Nanobody design against a CBS domain-containing protein

Target, a CBS domain-containing protein or one domain of it: MKVKDVMHKGAKWVAPDTLVSEVARMMKDLDIGAVPIGKDDRLIGMVTDRDITCRGFADSANPSALTAEKVMTKGIIYCKADEDIEDAIRLMESKKIRRLPVIDDKKRMVGMLSLGDVSHAVVRNLSGEVISAVSAHHA

Starting nanobody: QVQLQESGGGLVQAGGSLRLSCAASGSTSSIDVMGWYRQAPGKQRELVAVIADGVTNYADSVKGRFTISRDNAKNTVYLQMDSLRPEDTAVYYCNAIALLSGMPQYWGQGTQVTVSS

Folding the sequences together gives this model.
Amino acid sequence: MKVKDVMHKGAKWVAPDTLVSEVARMMKDLDIGAVPIGKDDRLIGMVTDRDITCRGFADSANPSALTAEKVMTKGIIYCKADEDIEDAIRLMESKKIRRLPVIDDKKRMVGMLSLGDVSHAVVRNLSGEVISAVSAHHA
Amino acid sequence: QVQLQESGGGLVQAGGSLRLSCAASGSTSSIDVMGWYRQAPGKQRELVAVIADGVTNYADSVKGRFTISRDNAKNTVYLQMDSLRPEDTAVYYCNAIALLSGMPQYWGQGTQVTVSS
């Protein structure tokens, strides 16, 4: 299975100067816990609900003026749409993250991958007819 | 590391019902997908039902008759088998998949289900 076959298609991302209140509203409206931060179609960070709570609240000077870049987790941790899901899972495990932005060959964000997406894809791709004894190969 | 223990098999008349259970024990840090397979004499092992996070899939031969469910707190999966037929006679195996740490699979030793006509 490839990441593009499993991922939630369509990434909503915001600019670095987006207010934290607007990011939180987006999280509520889309029922998501993480929002990618992009500049010129390039991923520059992520804001999670934890980031808002921990970094937004800890900086009590003026929470209404905080921007995504002030609270975001910096770094470029992503996977490619044509990558095998096993490699993306290893990355999530090693970085202790549960969601990955997905990029295409033109470095555009095209989706989000979670461990839940992988679980659902495994369930949906299992056929009900016959599974050979080869499935015990990794026991 | 991870051990799966099936229970609930036995002998039942056609049209009857059985409920299988499978409890995971040992190093069960994160089991993501659980399911049931069966193997009749002289046949290959086949998928019966699978579940992850409330999403299910069934073999066509059991749709509408079997229901898989999971108790996440107990790491236990159930198979409710209704309207049983003689062709459902098989050894039923529990299966679990962890997505992390190389996607290992685990198998139970199986429980016999025999459906008499």
């Amino acid at each position: 299975m490839k990441v593009k076959d499993v991922m939630h298609k369509g990434a909503k991302w915001v600019a670095p100067d987006t207010l934290v209140s607007e990011v939180a509203r987006m999280m509520k409206d889309l029922d998501i816990g993480a929002v990618p931060i992009g500049k010129d179609d390039r991923l520059i960070g992520m804001v999670t609900d934890r980031d808002i709570t921990c970094r937004g609240f800890a900086d009590s000077a003026n929470p209404s003026a905080l921007t995504a870049e002030k609270v975001m987790t910096k770094g470029i941790i992503y996977c490619k749409a044509d990558e095998d899901i096993e490699d993306a899972i290893r990355l999530m495990e090693s970085k202790k993250i549960r969601r990955l932005p997905v990029i295409d060959d033109k470095k555009r964000m095209v989706g989000m991958l979670s461990l839940g997406d992988v679980s659902h894809a495994v369930v949906r791709n299992l056929s009900g007819e016959v599974i050979s004894a080869v499935s015990a190969h990794h026991a | 590391q991870v051990q799966l223990q099936e229970s609930g098999g036995g002998l039942v008349q056609a049209g009857g019902s059985l409920r299988l259970s499978c409890a995971a024990s040992g190093s069960t840090s994160s089991i993501d997908v659980m399911g049931w397979y069966r193997q009749a004499p002289g046949k290959q092992r086949e998928l019966v039902a699978v579940i992850a996070d409330g999403v299910t899939n069934y073999a066509d031969s059991v749709k509408g008759r079997f229901t898989i469910s999971r108790d996440n707190a107990k790491n236990t999966v159930y198979l409710q088998m209704d309207s049983l037929r003689p062709e459902d006679t098989a050894v039923y195996y529990c299966n679990a998949i962890a997505l992390l740490s190389g996607m290992p699979q685990y198998w139970g030793q199986g429980t016999q289900v025999t459906v008499s006509s």

The site was a largely helical surface of the target. From the binder's CDR2, Val50, Ala52, Asp53, Val55 and Asn57 lay along the stretch from target Ser119 to Leu126, flanked by Val33 of CDR1 and Leu47 of the framework. In CDR3, Leu99 and Leu100 covered a patch around target Leu115 and Val118, and Ser101 hydrogen-bonded to target Glu93.

All structures here were modeled, so every effect on binding is a prediction rather than a measurement. Residues are numbered sequentially along each chain, not by an antibody scheme. Each step changed the incumbent, the best binder so far, and was judged against it.

Step 1 combined Asp32Glu in CDR1 with Ile97Val and Ser101Asp in CDR3. Asp32 and Ile97 had only grazed target Ser119 and Val122, respectively, while Ser101 had bonded to target Glu93 through both backbone and side chain. The set was predicted to be damaging, and no reliable binding pose emerged. An aspartate beside the target's glutamate may have caused repulsion, though the three changes were not separated.

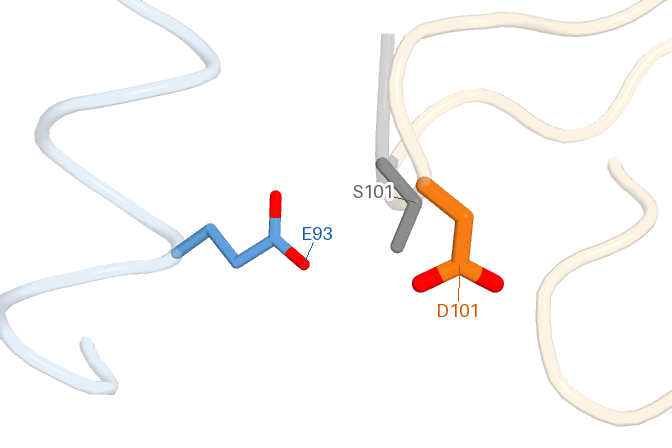
Ser101Asp overlaid on the incumbent's pose near target Glu93, with the old side chain gray, the new one orange and target residues blue. Here and below, any dashes link polar atoms that lie close in one sampled model; a bond that most other predictions lack is treated as absent in the text.

Step 2 made Leu99Asp, Leu100Gly and Gln105Leu in CDR3. Leu99 had rested on target Val118 and Ser119, and Leu100 on target Glu93 and Leu115; Gln105 had no steady partner. The predicted effect was negative, with the binder's placement uncertain. Trading two leucines for a charge and a glycine probably removed useful nonpolar packing.

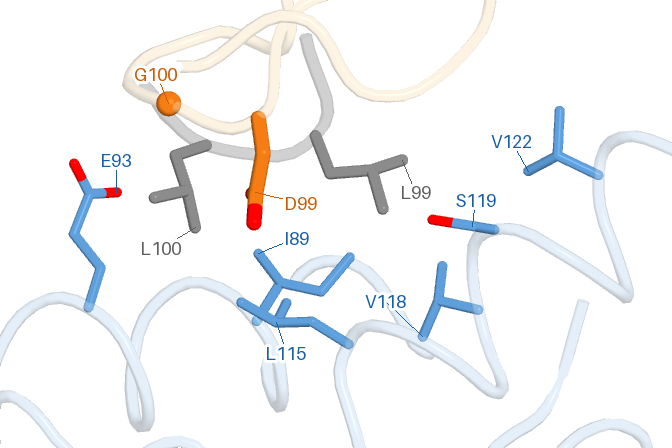
Leu99Asp and Leu100Gly overlaid on the incumbent's pose, near target Glu93, Leu115, Val118 and Ser119.

Step 3 tried Met103Arg in CDR3, where the methionine had brushed target Glu86 and Ile89. It was predicted to be tolerated but was not kept. The arginine formed a salt bridge with target Glu86, and the pose shifted, gaining some contacts and losing others, including the hydrogen bond from binder Asp53 to target His120. The gains and losses may have canceled.

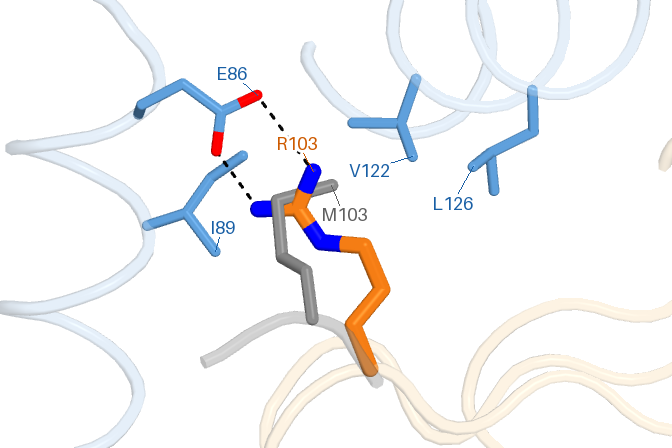
Met103Arg with target Glu86, Ile89, Val122 and Leu126.

Step 4, Ile51Met, altered a CDR2 residue at the very edge of target Val123. The predicted effect was neutral, and the incumbent stayed. Methionine was equally peripheral, and some added packing elsewhere, such as binder Val33 against target Ser119, brought no clear benefit.

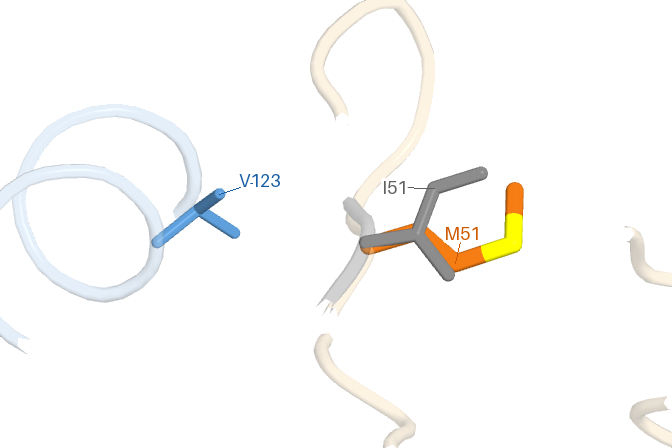
Ile51Met beside target Val123.

Step 5 made Ile97Ser in CDR3, replacing a side chain in glancing contact with target Val122. This was predicted to be damaging and left no dependable pose. So faint a contact did not explain the result; the isoleucine may instead have supported the shape of the loop.

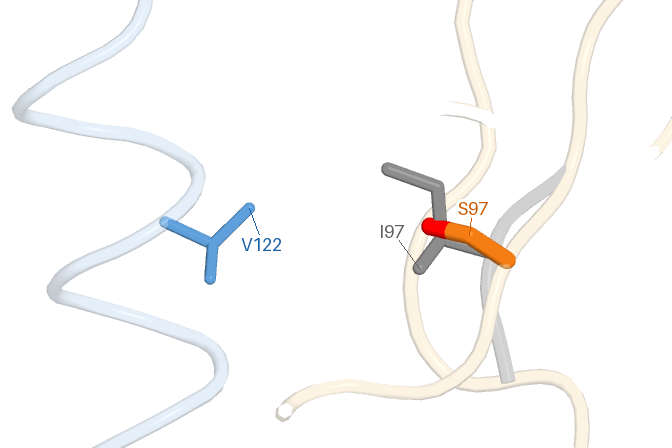
Ile97Ser overlaid on the incumbent's pose near target Val122.

Step 6 introduced Val50Lys in CDR2, where valine had lain against target Val123 and Leu126. The change was predicted to be advantageous, and the variant became the incumbent. Lysine still leaned on target Val123 and added hydrogen bonds to the backbone of target Val122 and Asn125. The pose shifted, bringing binder Val33, Asn57 and Leu99 against target Ser119, Leu126 and Leu115, respectively. Lysine probably suited this spot because its flexible hydrocarbon stem could cover nonpolar surface while its amine reached backbone carbonyls.

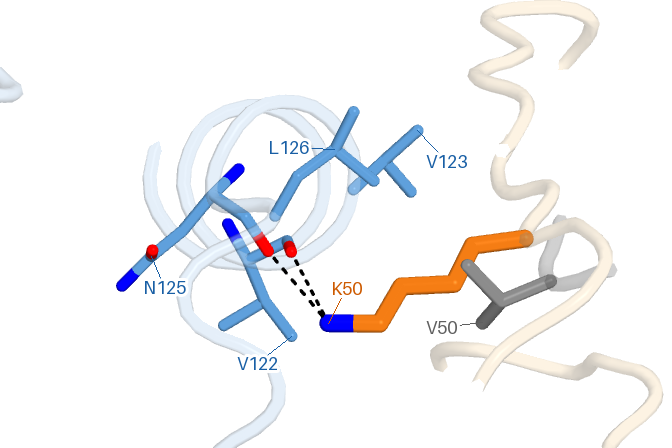
Val50Lys with target Val122, Val123, Asn125 and Leu126.

Step 7 combined Lys50Ile, Ala52Phe and Val55Ile in CDR2. Lys50 had supplied those backbone bonds, Ala52 had touched target Ser119, and Val55 had touched target His120. The predicted effect was strongly negative, and the binder could not be placed with confidence. Isoleucine's inability to make the lysine's bonds was a plausible cause, but the share owed to the other two changes was unknown.

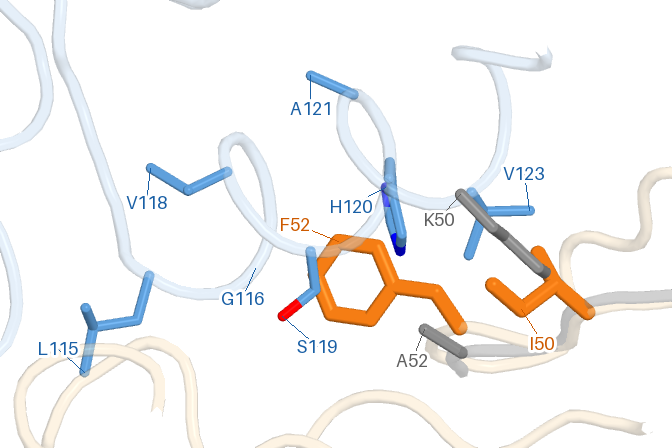
Lys50Ile and Ala52Phe overlaid on the incumbent's pose, near target Ser119, His120 and Val123.

Step 8 brought Val33Lys, Lys50Trp and Asn57Asp together. Val33 had sat against target Ser119 and Val122. Like Lys50, Asn57 had bonded to the target's backbone, in its case at Val123 and Arg124. The trio was predicted to be severely damaging and gave no trustworthy pose. Aspartate cannot donate hydrogen bonds as asparagine does, and the two larger side chains may have crowded the helix.

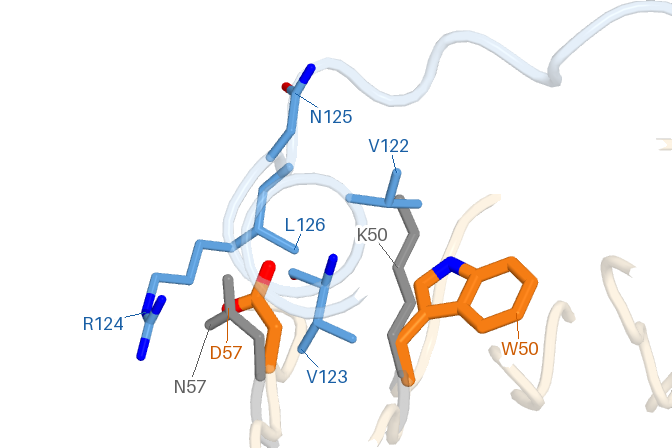
Asn57Asp and Lys50Trp overlaid on the incumbent's pose, with target Val122 through Leu126.

Step 9 tested Asn57Ser alone. Besides its backbone bonds, the asparagine had contacted target Val123 and Leu126. Serine was predicted to be tolerated, though it was not carried forward. It kept the backbone bond and packing at target Val123 while letting go of Arg124 and Leu126, which suggested that a small hydrogen-bond donor was enough.

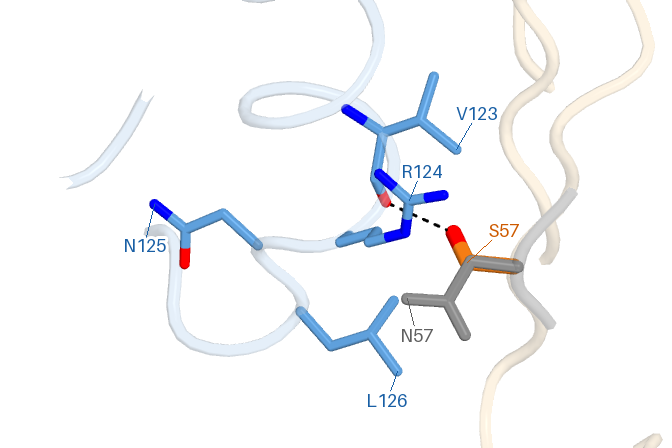
Asn57Ser with target Val123, Arg124, Asn125 and Leu126.

Step 10 joined Lys50Ile to Gln105Lys and Tyr106Asp in CDR3. Lys50 had bonded to the backbone of target Val122 and Asn125, Gln105 had met target Val130, and Tyr106 had no consistent contact. Together they had a negative predicted effect. Ile50 lay against target Val123 and Leu126 without hydrogen bonds, Lys105 skimmed target Ala139, and Asp106 found no partner. In the shifted pose, binder Asp32 gained a salt bridge to target Arg98, but binder Ser101 lost its bonds to target Glu93. The missing hydrogen bonds may have outweighed the new contacts.

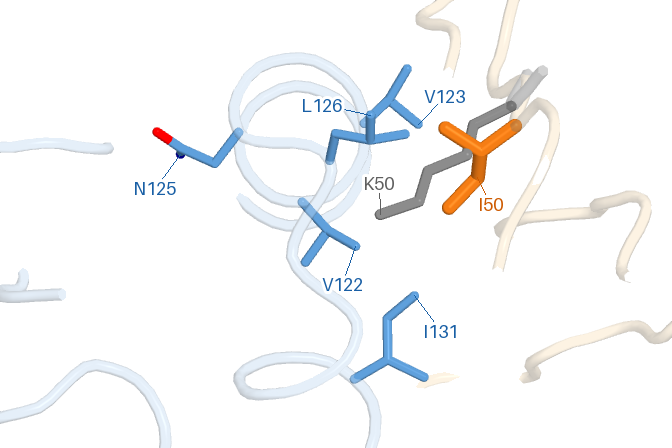
Lys50Ile with target Val122, Val123, Asn125, Leu126 and Ile131.

Step 11 was Val33Ile, at the CDR1 position facing target Ser119 and Val122. With a neutral predicted effect, it left the incumbent in place. Isoleucine met the same residues, so there seemed to be room for an extra carbon but little to gain from it.

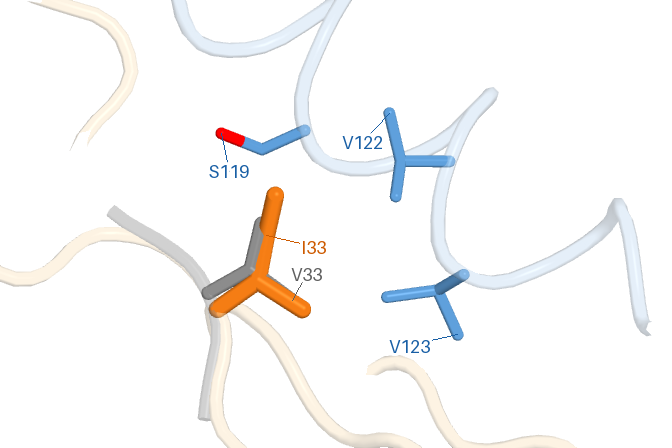
Val33Ile with target Ser119, Val122 and Val123.

Step 12, Ala52Gly, removed the CDR2 methyl group that had rested on target Ser119. This was predicted to be damaging, and no convincing pose was found. The small contact may have mattered, or glycine may have made the loop too flexible.

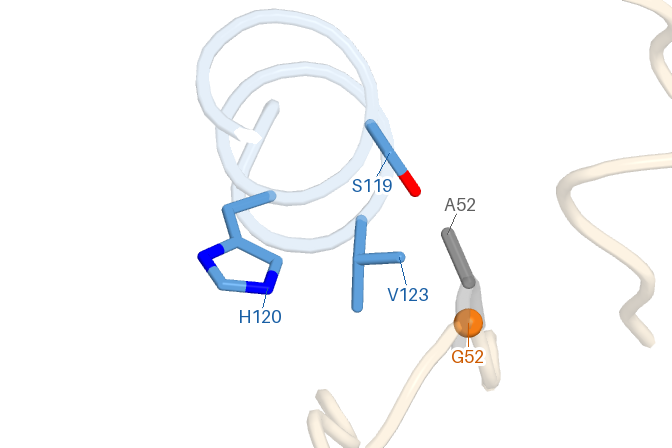
Ala52Gly overlaid on the incumbent's pose, with target Ser119, His120 and Val123.

Step 13 combined Ile51Thr in CDR2 with Ser101Lys and Pro104Ala in CDR3. Ile51 had grazed target Val123, Ser101 had hydrogen-bonded to target Glu93, and Pro104 had no steady partner. The predicted effect was strongly positive, and all three changes passed into the new incumbent.

The new side chains did little directly: Thr51 stayed peripheral, Lys101 only brushed target Glu93, and Ala104 made no lasting contact. Their neighbors gained instead, with Leu99 reaching target Ile89, Leu100 reaching target Met92, and the Gly102 backbone bonding to target Glu93. Removing the proline may have let CDR3 settle differently, and a positive charge may have suited the nearby glutamate, but no single change could be credited.

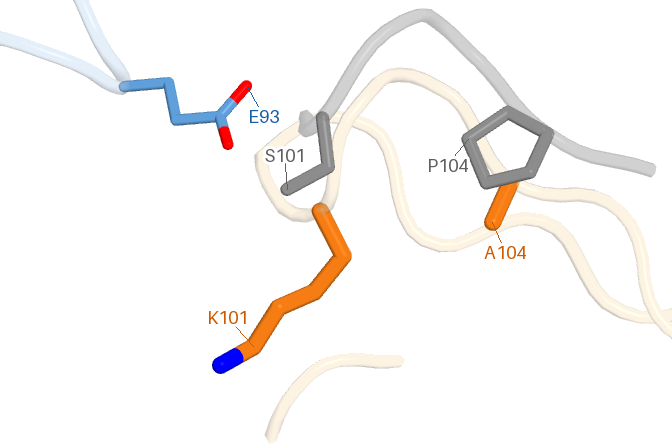
Ser101Lys and Pro104Ala with target Glu93.

Step 14 tried Val55Gln in CDR2, where valine had contacted target His120 and Val123. Glutamine was predicted to be tolerated and was not adopted. It retained only the histidine contact, suggesting that this position did not strictly need a nonpolar side chain.

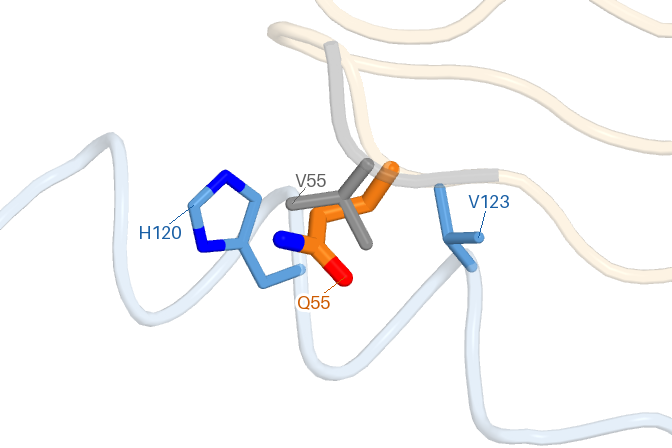
Val55Gln with target His120 and Val123.

Step 15 made Lys50Tyr, Asn57Met and Leu99Tyr. In this incumbent, Lys50 had bonded to the backbone of target Val122 and Asn57 to that of target Val123 and Arg124, while Leu99 had nestled among target Ile89, Leu115, Val118 and Ser119. The combination was predicted to be highly damaging, and the binder took a different pose. Tyr50 lay on target Ser119 and Val123 without the backbone bond, and Met57 lost steady contact. Tyr99 kept target Ile89 and Val118 and bonded to the backbone of Ser119. Lost CDR2 bonds and added bulk probably disfavored the earlier fit.

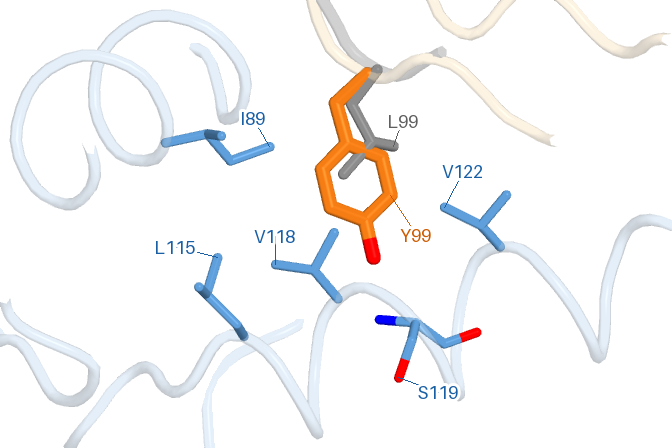
Leu99Tyr with target Ile89, Leu115, Val118 and Ser119, the incumbent overlaid on the variant's pose.

Step 16 combined Asn57Phe, Leu100Tyr and Met103Glu. Asn57 had held the target's backbone, Leu100 had covered target Met92, Glu93 and Leu115, and Met103 had lain across target Glu86, Ile89 and Arg90. A strongly negative predicted effect followed, with no reliable pose. Possible contributors were the loss of a hydrogen-bond donor, a bulky ring in the leucine's place, and a new negative charge near target Glu86.

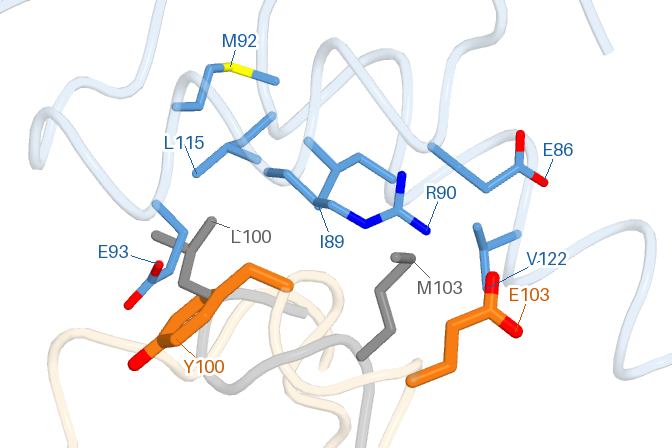
Leu100Tyr and Met103Glu with target Glu86, Ile89, Arg90, Met92, Glu93 and Leu115.

Step 17 was Ala52Tyr, at the CDR2 alanine that had touched target Ser119. The change was predicted to be tolerated, and the incumbent stood. Tyrosine spread over target Gly116, Ser119 and His120, while binder Asp53 and Val55 lost their contacts with target His120 and Val123, respectively, apparently an even trade. Since a ring could fit here, the size of Phe52 alone became a less likely explanation for step 7.

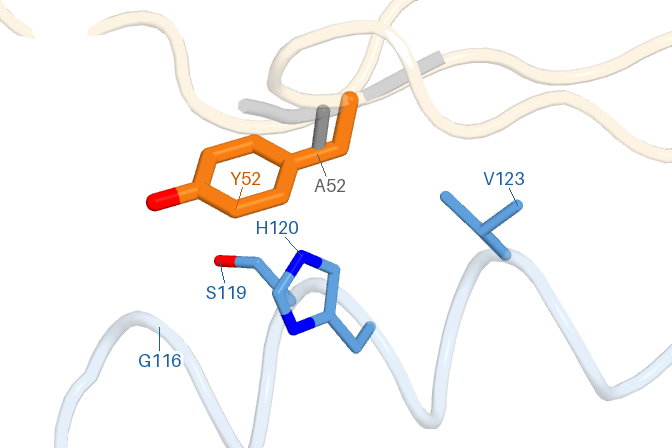
Ala52Tyr with target Gly116, Ser119, His120 and Val123.

Step 18 joined Thr56Leu in CDR2 to Leu99Tyr and Leu100Met. Thr56 had scarcely reached target Val123, whereas the leucines had covered the patch around target Ile89, Met92, Leu115 and Val118. These changes were predicted to be severely damaging. The binder adopted another pose, with Tyr99 against target Met26 and Leu30 and bonded to target Asp29, Met100 against target Lys12 and Trp13, and Leu56 without a partner. The move suggested that the altered loop no longer fitted its original patch, although no change was isolated.

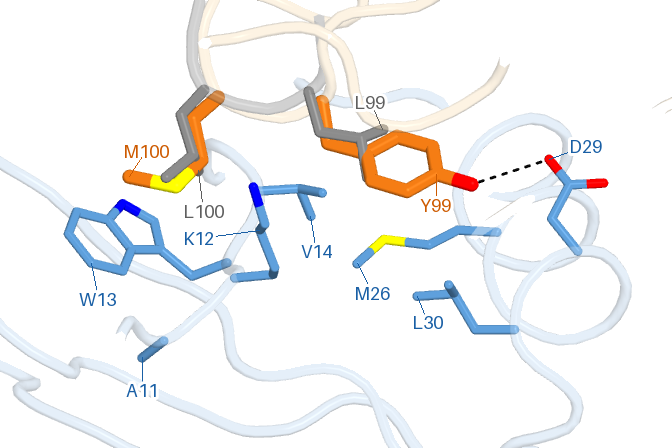
Leu99Tyr and Leu100Met with target Lys12, Trp13, Met26, Asp29 and Leu30, the incumbent overlaid on the variant's pose.

The best design was the incumbent from step 13, carrying Val50Lys, Ile51Thr, Ser101Lys and Pro104Ala. It was predicted to be far better than the start, and its modeled interface was moderately confident.

Final nanobody: QVQLQESGGGLVQAGGSLRLSCAASGSTSSIDVMGWYRQAPGKQRELVAKTADGVTNYADSVKGRFTISRDNAKNTVYLQMDSLRPEDTAVYYCNAIALLKGMAQYWGQGTQVTVSS

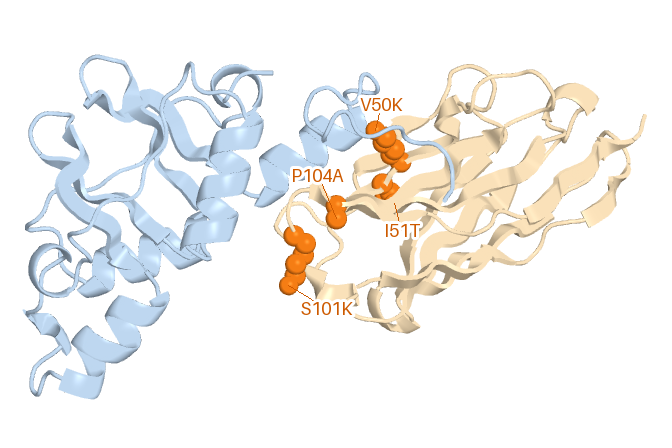
The final complex, with the target pale blue, the binder pale orange and the side chains that differ from the start as orange spheres.

The predictions favored a binder that held this target in two ways. Around target Val122 to Arg124, they favored CDR2 side chains that could both pack and donate hydrogen bonds to the backbone. Lysine at binder position 50 was the only change predicted to be advantageous on its own, and either asparagine or serine served at 57. On the patch formed by target Ile89, Met92, Leu115 and Val118, they favored leucines at binder positions 99 and 100, with Met103 alongside and the Gly102 backbone bonded to target Glu93. The binder's Thr51, Lys101 and Ala104 were supported only as a group.

There was latitude for valine or isoleucine at binder position 33, alanine or tyrosine at 52, and valine or glutamine at 55, but extra contacts alone did not ensure better predicted binding. The clearest things to avoid were glycine at 52 and serine at 97. On the weaker evidence of combined changes, the predictions also disfavored replacing Lys50 with a nonpolar or aromatic residue, disturbing the leucine pair, and placing acidic side chains near target Glu86 or Glu93.